Researcher: An arginine on a strand of human Neuralized-like protein 4 (NEURL4) marks this site, offering both a charged tip and a long stem to pack against. The binder is an 83-residue helical minibinder.

The target sequence is TLEFLENHGKNILLSNGNRTATRVASYNQGIVVINQPLVPQLLVQVRIDFLNRQWTSSLVLGVITCAPERLNFPASACALKRAAWLLRGRGVFHNGLKICEKFGPNLDTCPEGTILGLRLDSSGGLHLHVNGVDQGVAVPDVPQPCHALVDLYGQCEQVTIVNP

The starting binder is SKEEDLFKEAEEQAKIALEMLEKGDYVQAAEYYLLAAEDALEAGNPELAFEYARKAIELAKKSGNEELLEEAEELLEKIKEEL

Computed backbone of the complex, before any changes:
């Protein structure tokens, strides 16, 4: 069963059998990781449950390629400088550097209820799904094993793992 | 080299900080300037690190976020030790 790992950002409270993550303070310290590595037939989906539009930027979605159980997460995903491939706004980032200016929809404008999905294809390409629609390959060759990561940053205060 | 890579990373982080500033996101702009300052310091350029940290302090003040301001001020004091 897909769950968020117990190792997470300091401002996260897990509930709903560890399938719901809530950021309960501030704007950061909200990194969570899915407990199973991505494999080609696995679609990991989260629903945006609560947004606080007081903040300008919203959640970050992506993968890390190092073992997540004992990592010391930084305050924000933007500071992940190793083993990370991230989608933020419309950009794609690898280890803190922007490698694509525009991919898919703007995550900063996704409303409550949006379902965001990640999967690997057979070639190691990382796909983003939005409300069930494949947005294509965000990153063409992600090393495996990798785990899906969500940073409940800024606007995003709660997400829930949902079944495809 | 590692130093050249870190310097280029610092410049990219500063560019992102400016993008966030243009959007009015002072919190995220300050965060990116702090990342740039850390990279510049690790690259052996404490004068550039100092400039980035001062920008982060200015933006943290403008954002009203006291935790971010304290973080930025701590980094600035660390950088001063290398000047």
């Amino acid at each position: 069963t897909l769950e968020f790992l117990e190792n997470h950002g300091k401002n996260i409270l897990l509930s709903n059998g560890n399938r719901t993550a809530t950021r309960v303070a501030s704007y950061n310290q909200g990194i969570v990781v899915i407990n199973q590595p991505l494999v080609p037939q696995l679609l990991v989906q989260v629903r945006i449950d609560f947004l606080n539009r007081q903040w300008t930027s919203s959640l970050v979605l992506g993968v890390i390629t190092c073992a997540p159980e004992r990592l010391n997460f930084p305050a924000s995903a933007c500071a992940l400088k190793r083993a990370a491939w991230l989608l933020r706004g419309r950009g794609v980032f690898h280890n803190g550097l922007k490698i694509c200016e525009k991919f898919g929809p703007n995550l900063d404008t996704c409303p409550e209820g949006t379902i965001l999905g990640l999967r690997l294809d057979s070639s190691g390409g990382l796909h983003l799904h939005v409300n069930g629609v494949d947005q294509g390959v965000a990153v063409p060759d992600v090393p495996q094993p990798c785990h899906a990561l969500v940073d409940l940053y800024g606007q995003c205060e709660q997400v829930t793992i949902v079944n495809p | 080299s590692k130093e050249e890579d870190l310097f280029k990373e610092a410049e990219e982080q500063a560019k992102i900080a400016l993008e966030m500033l243009e959007k009015g996101d002072y919190v995220q702009a300050a965060e990116y300037y702090l990342l740039a300052a850390e990279d510049a310091l690790e690259a052996g350029n404490p004068e550039l690190a100092f400039e980035y940290a001062r920008k982060a302090i200015e933006l943290a003040k403008k954002s009203g976020n006291e935790e971010l301001l304290e973080e930025a001020e701590e980094l600035l004091e660390k950088i001063k030790e290398e000047l």

How do they meet?

Modeller: All structures and binding effects here are computed predictions, and none is measured. The arginine is R88, which hydrogen bonds with Q28 and Y32 on the binder's second helix. The first helix lies by target L97 and K98. Each round makes a substitution in the baseline, the best design so far, and is judged against it.

Researcher: What does I to V at position 16, in the first helix, do?

Modeller: Predicted affinity is far lower. Binder I16 only grazes target R88, F93 and G96, and with valine no reliable binding arrangement emerges. Shortening a side chain that hardly reaches probably leaves a gap.

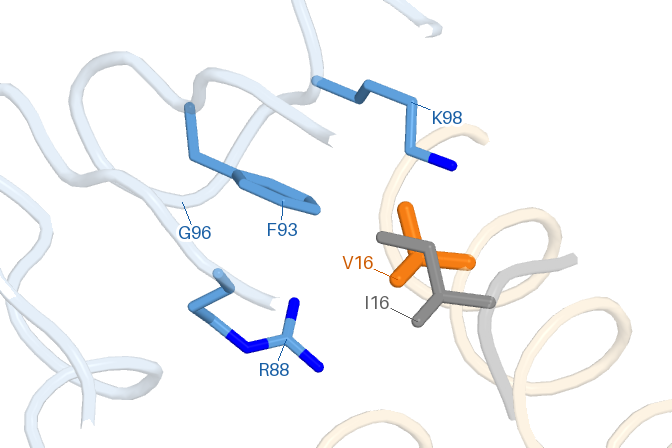
I to V at binder position 16, with the old side chain gray, the new one orange, and target R88, F93, G96 and K98 blue. Dashes in these pictures mark polar contacts in a single prediction; the text goes by what most predictions agree on, which may be fewer bonds.

Researcher: And I to T at position 16?

Modeller: This is predicted to be severely damaging. Isoleucine's light contacts give way to an uncertain placement of the binder. Threonine is both shorter and more polar, which may suit the ring of target F93 poorly.

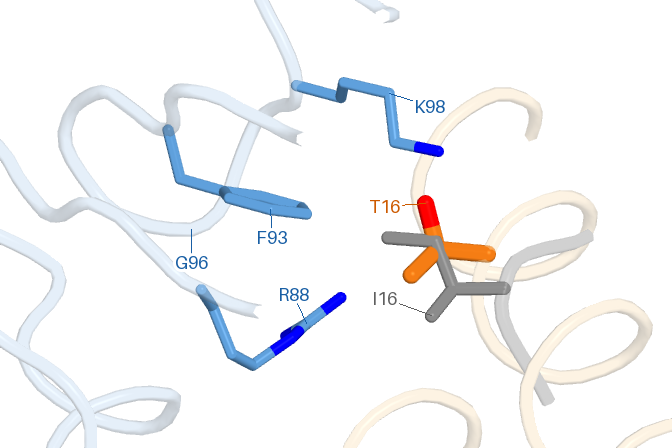
I to T at position 16, beside target R88, F93, G96 and K98.

Researcher: What about D to Y at position 25, in the loop after that helix?

Modeller: The modelled interaction gets much weaker. Binder D25 rests against target T56 and hydrogen bonds to S57, while the tyrosine variant has no dependable pose. A bulky ring probably cannot reproduce that compact polar fit, so aspartate stays.

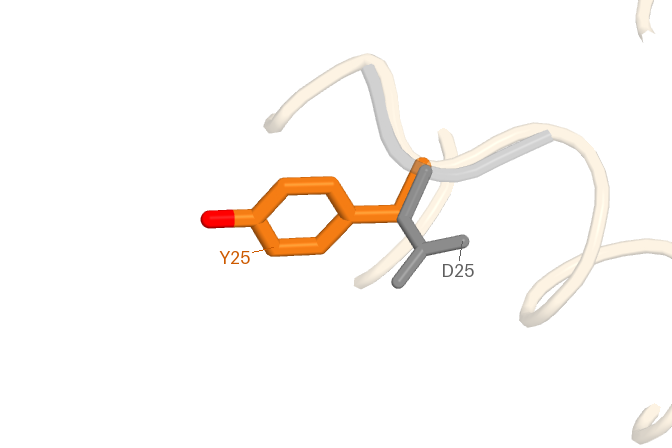
D to Y at position 25, with the old binder laid onto the new pose.

Researcher: How does I to L at position 16 fare?

Modeller: Predicted affinity is far higher, and this becomes the baseline. Where isoleucine merely brushes target F93, leucine packs against it. The two are the same size, but leucine branches farther from the backbone and favors helices more than isoleucine, valine or threonine. Both features may contribute.

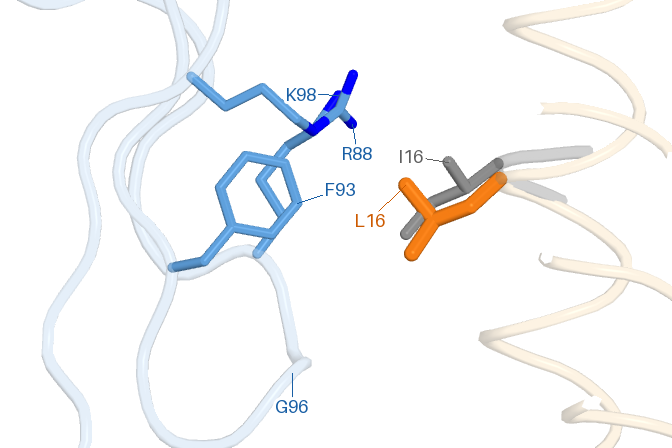
I to L at position 16, near target R88, F93, G96 and K98.

Researcher: What happens with Q to F at position 28, in the second helix?

Modeller: It is predicted to be very damaging and is dropped. Binder Q28 hydrogen bonds to target S57 and R88 and lies against R88 and Y153. With phenylalanine, the complex cannot be modelled with confidence, so the contacts leave the cause open.

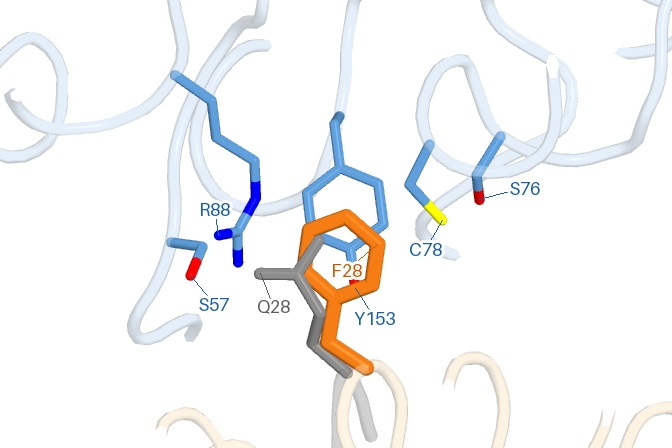
Q to F at position 28, among target S57, S76, C78, R88 and Y153.

Researcher: And Q to T at position 13, in the first helix?

Modeller: Predicted affinity is much lower, so glutamine remains. Binder Q13 scarcely reaches target K81 and G96, and the threonine variant finds no convincing placement. Such faint contacts do not explain the loss, though threonine's poor fit in helices might.

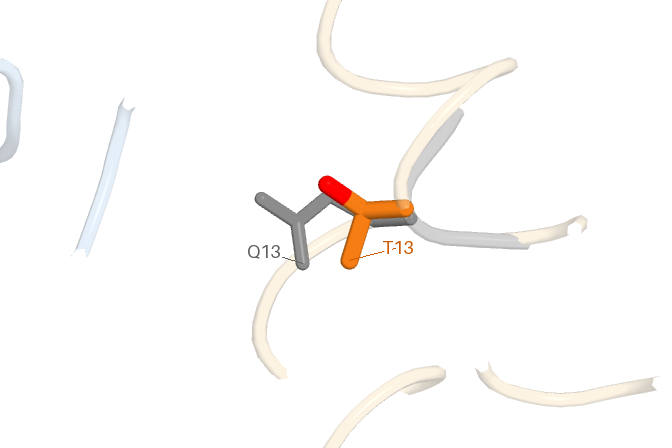
Q to T at position 13, with the old binder superimposed on the new pose.

Researcher: What comes of Y to H at position 32, in the second helix?

Modeller: The modelled interaction gets far weaker, and the baseline keeps tyrosine. Binder Y32 presses against target C78 and R88 and hydrogen bonds to that arginine. Histidine yields no trustworthy pose, perhaps because its smaller ring cannot supply both the packing and the reach.

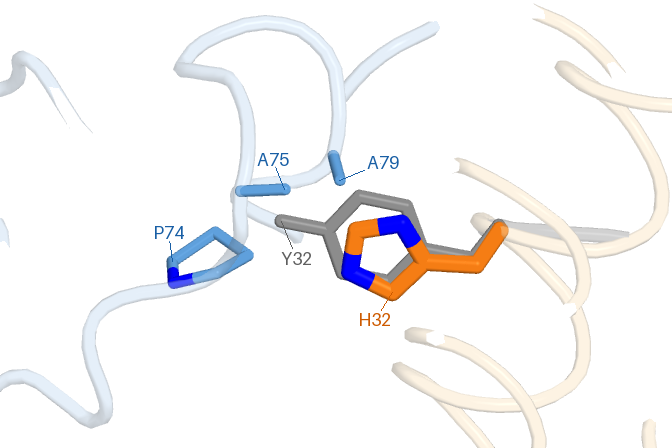
Y to H at position 32, with the old binder laid onto the new pose and target P74, A75 and A79 drawn.

Researcher: How about Q to M at position 28?

Modeller: That is predicted to be advantageous, and M28 joins L16 in the baseline. Methionine keeps the packing against target R88 and Y153 but gives up glutamine's hydrogen bonds, while binder E31 loses its contact with target C78. The contacts alone do not explain the gain, but a flexible nonpolar chain may be easier to bury here than an amide.

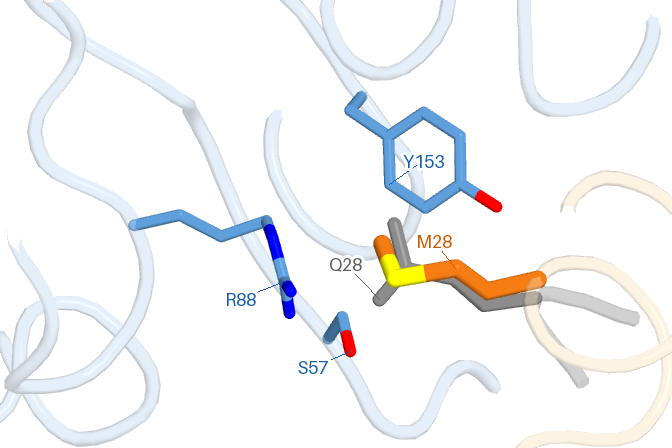
Q to M at position 28, next to target S57, R88 and Y153.

Researcher: What does M to Y at position 20, in the first helix, do?

Modeller: Predicted affinity falls sharply, so methionine stays. Binder M20 only skims target S57 and R88, and with tyrosine the binder's placement becomes uncertain. There may be too little room for a rigid ring.

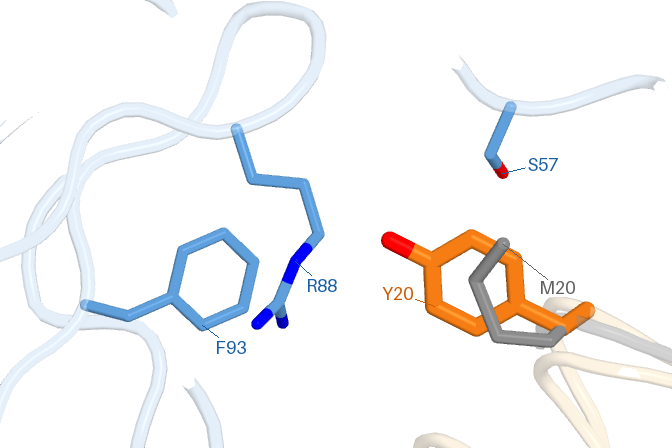
M to Y at position 20, near target S57, R88 and F93.

Researcher: And Q to D at position 13?

Modeller: It is predicted to be tolerated, with no real change, and the baseline stands. Unlike glutamine, D13 forms a salt bridge with target K81, but binder D39 loses its own bridge to that lysine, suggesting a simple exchange of partners. Binder M20 and E31 gain packing against target R88 and C78 respectively, and binder K23 pairs with target D108, all without a net benefit.

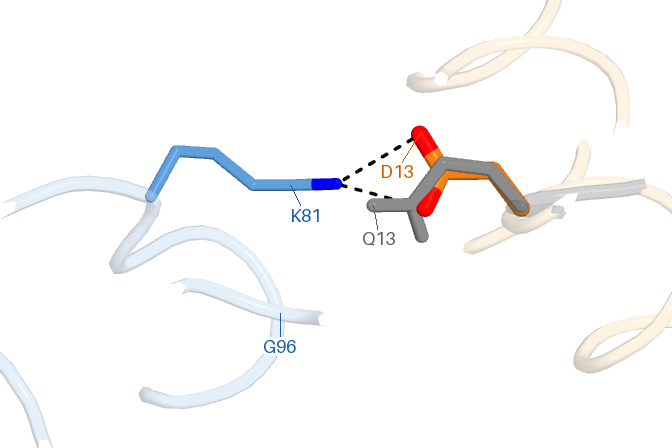
Q to D at position 13, beside target K81 and G96.

Researcher: What about Q to F at position 13?

Modeller: The modelled interaction gets stronger, and F13 is carried forward. In place of glutamine's glancing contacts, the ring lies against target K81, G96 and L97, probably covering surface that threonine and aspartate cannot. Binder E9 gains a salt bridge to target K81, and binder E31 gains a hydrogen bond to target N28 and packing against C78. Binder E12 loses its contact with target L97.

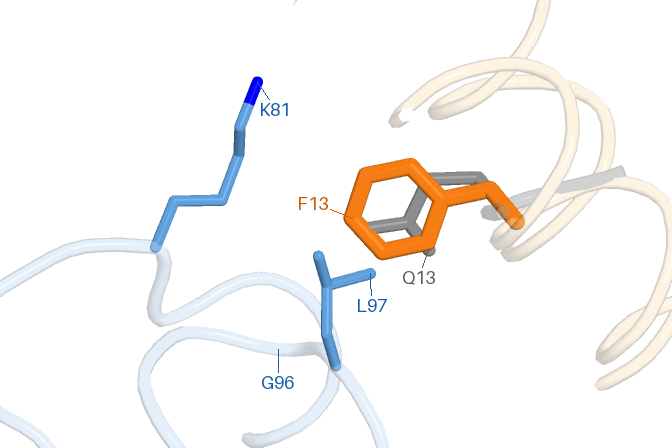
Q to F at position 13, with target K81, G96 and L97.

Researcher: How does E to V at position 31, in the second helix, fare?

Modeller: This substitution is predicted to be highly damaging and is not kept. Binder E31 hydrogen bonds to target Y27, N28, S76 and Y153 and packs against Y27 and C78. Valine only brushes those last two and has no polar group to sustain the network, which likely explains the loss. Binder M28 also loses its packing against target R88. New contacts from binder L16 to target K98 and binder E67 to target S26 do not compensate.

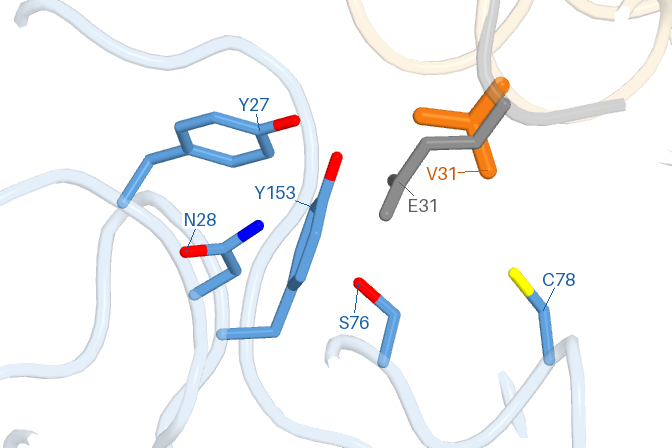
E to V at position 31, among target Y27, N28, S76, C78 and Y153.

Researcher: What happens with G to H at position 24, in the loop between those helices?

Modeller: Predicted affinity is essentially unchanged, and glycine stays. Either residue makes only slight contact with target T56, so the added side chain seems to find nothing to engage.

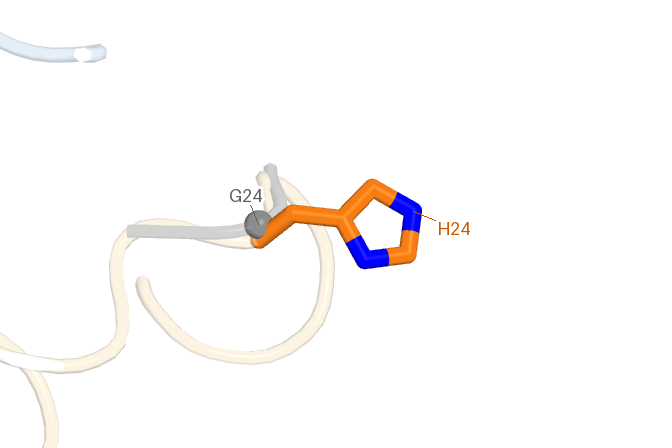
G to H at binder position 24, in close-up.

Researcher: And M to Y at position 28?

Modeller: Tyrosine is predicted to be tolerated, about level with the baseline, which keeps methionine. It retains the packing against target R88 and Y153 and adds S57 and C78. Binder L16 gains contact with target K98, and binder E67 hydrogen bonds to target S26. Losses may offset these gains: binder E9 leaves target L97, and binder E31 gives up target N28 and C78. Since tyrosine fits, ring size alone cannot explain phenylalanine's result. The hydroxyl or the different baseline could matter.

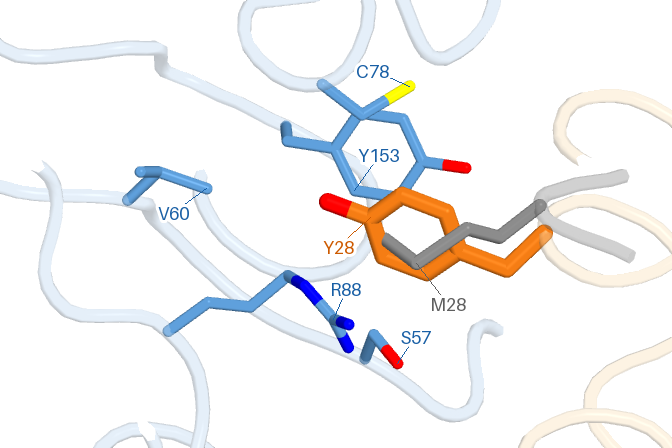
M to Y at position 28, among target S57, V60, C78, R88 and Y153.

Researcher: Which design ranks highest overall?

Modeller: The one combining Q to F at position 13, I to L at position 16 and Q to M at position 28. Its predicted affinity is far higher than the starting binder's, and its interface is modelled with confidence.

Its sequence is SKEEDLFKEAEEFAKLALEMLEKGDYVMAAEYYLLAAEDALEAGNPELAFEYARKAIELAKKSGNEELLEEAEELLEKIKEEL

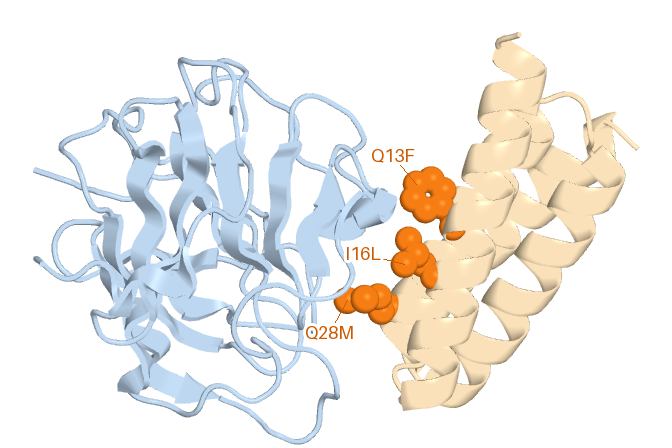
The whole final complex, with the target pale blue, the binder pale orange and the side chains that differ from the start as orange spheres.

Researcher: So what does this target want from a binder?

Modeller: On the binder's first helix, the predictions favor nonpolar side chains with reach: leucine at 16 against target F93, and phenylalanine at 13 across target K81, G96 and L97. On the second, they favor methionine or tyrosine at 28 and tyrosine at 32 around target R88. They also favor keeping the polar anchors, binder D25 at target S57 and binder E31 among target Y27, N28, S76 and Y153.

They argue against valine or threonine at binder position 16, threonine at 13, tyrosine at 20 or 25, phenylalanine at 28, valine at 31 and histidine at 32. Extra contacts do not always raise predicted affinity, particularly when they displace ones the binder already makes.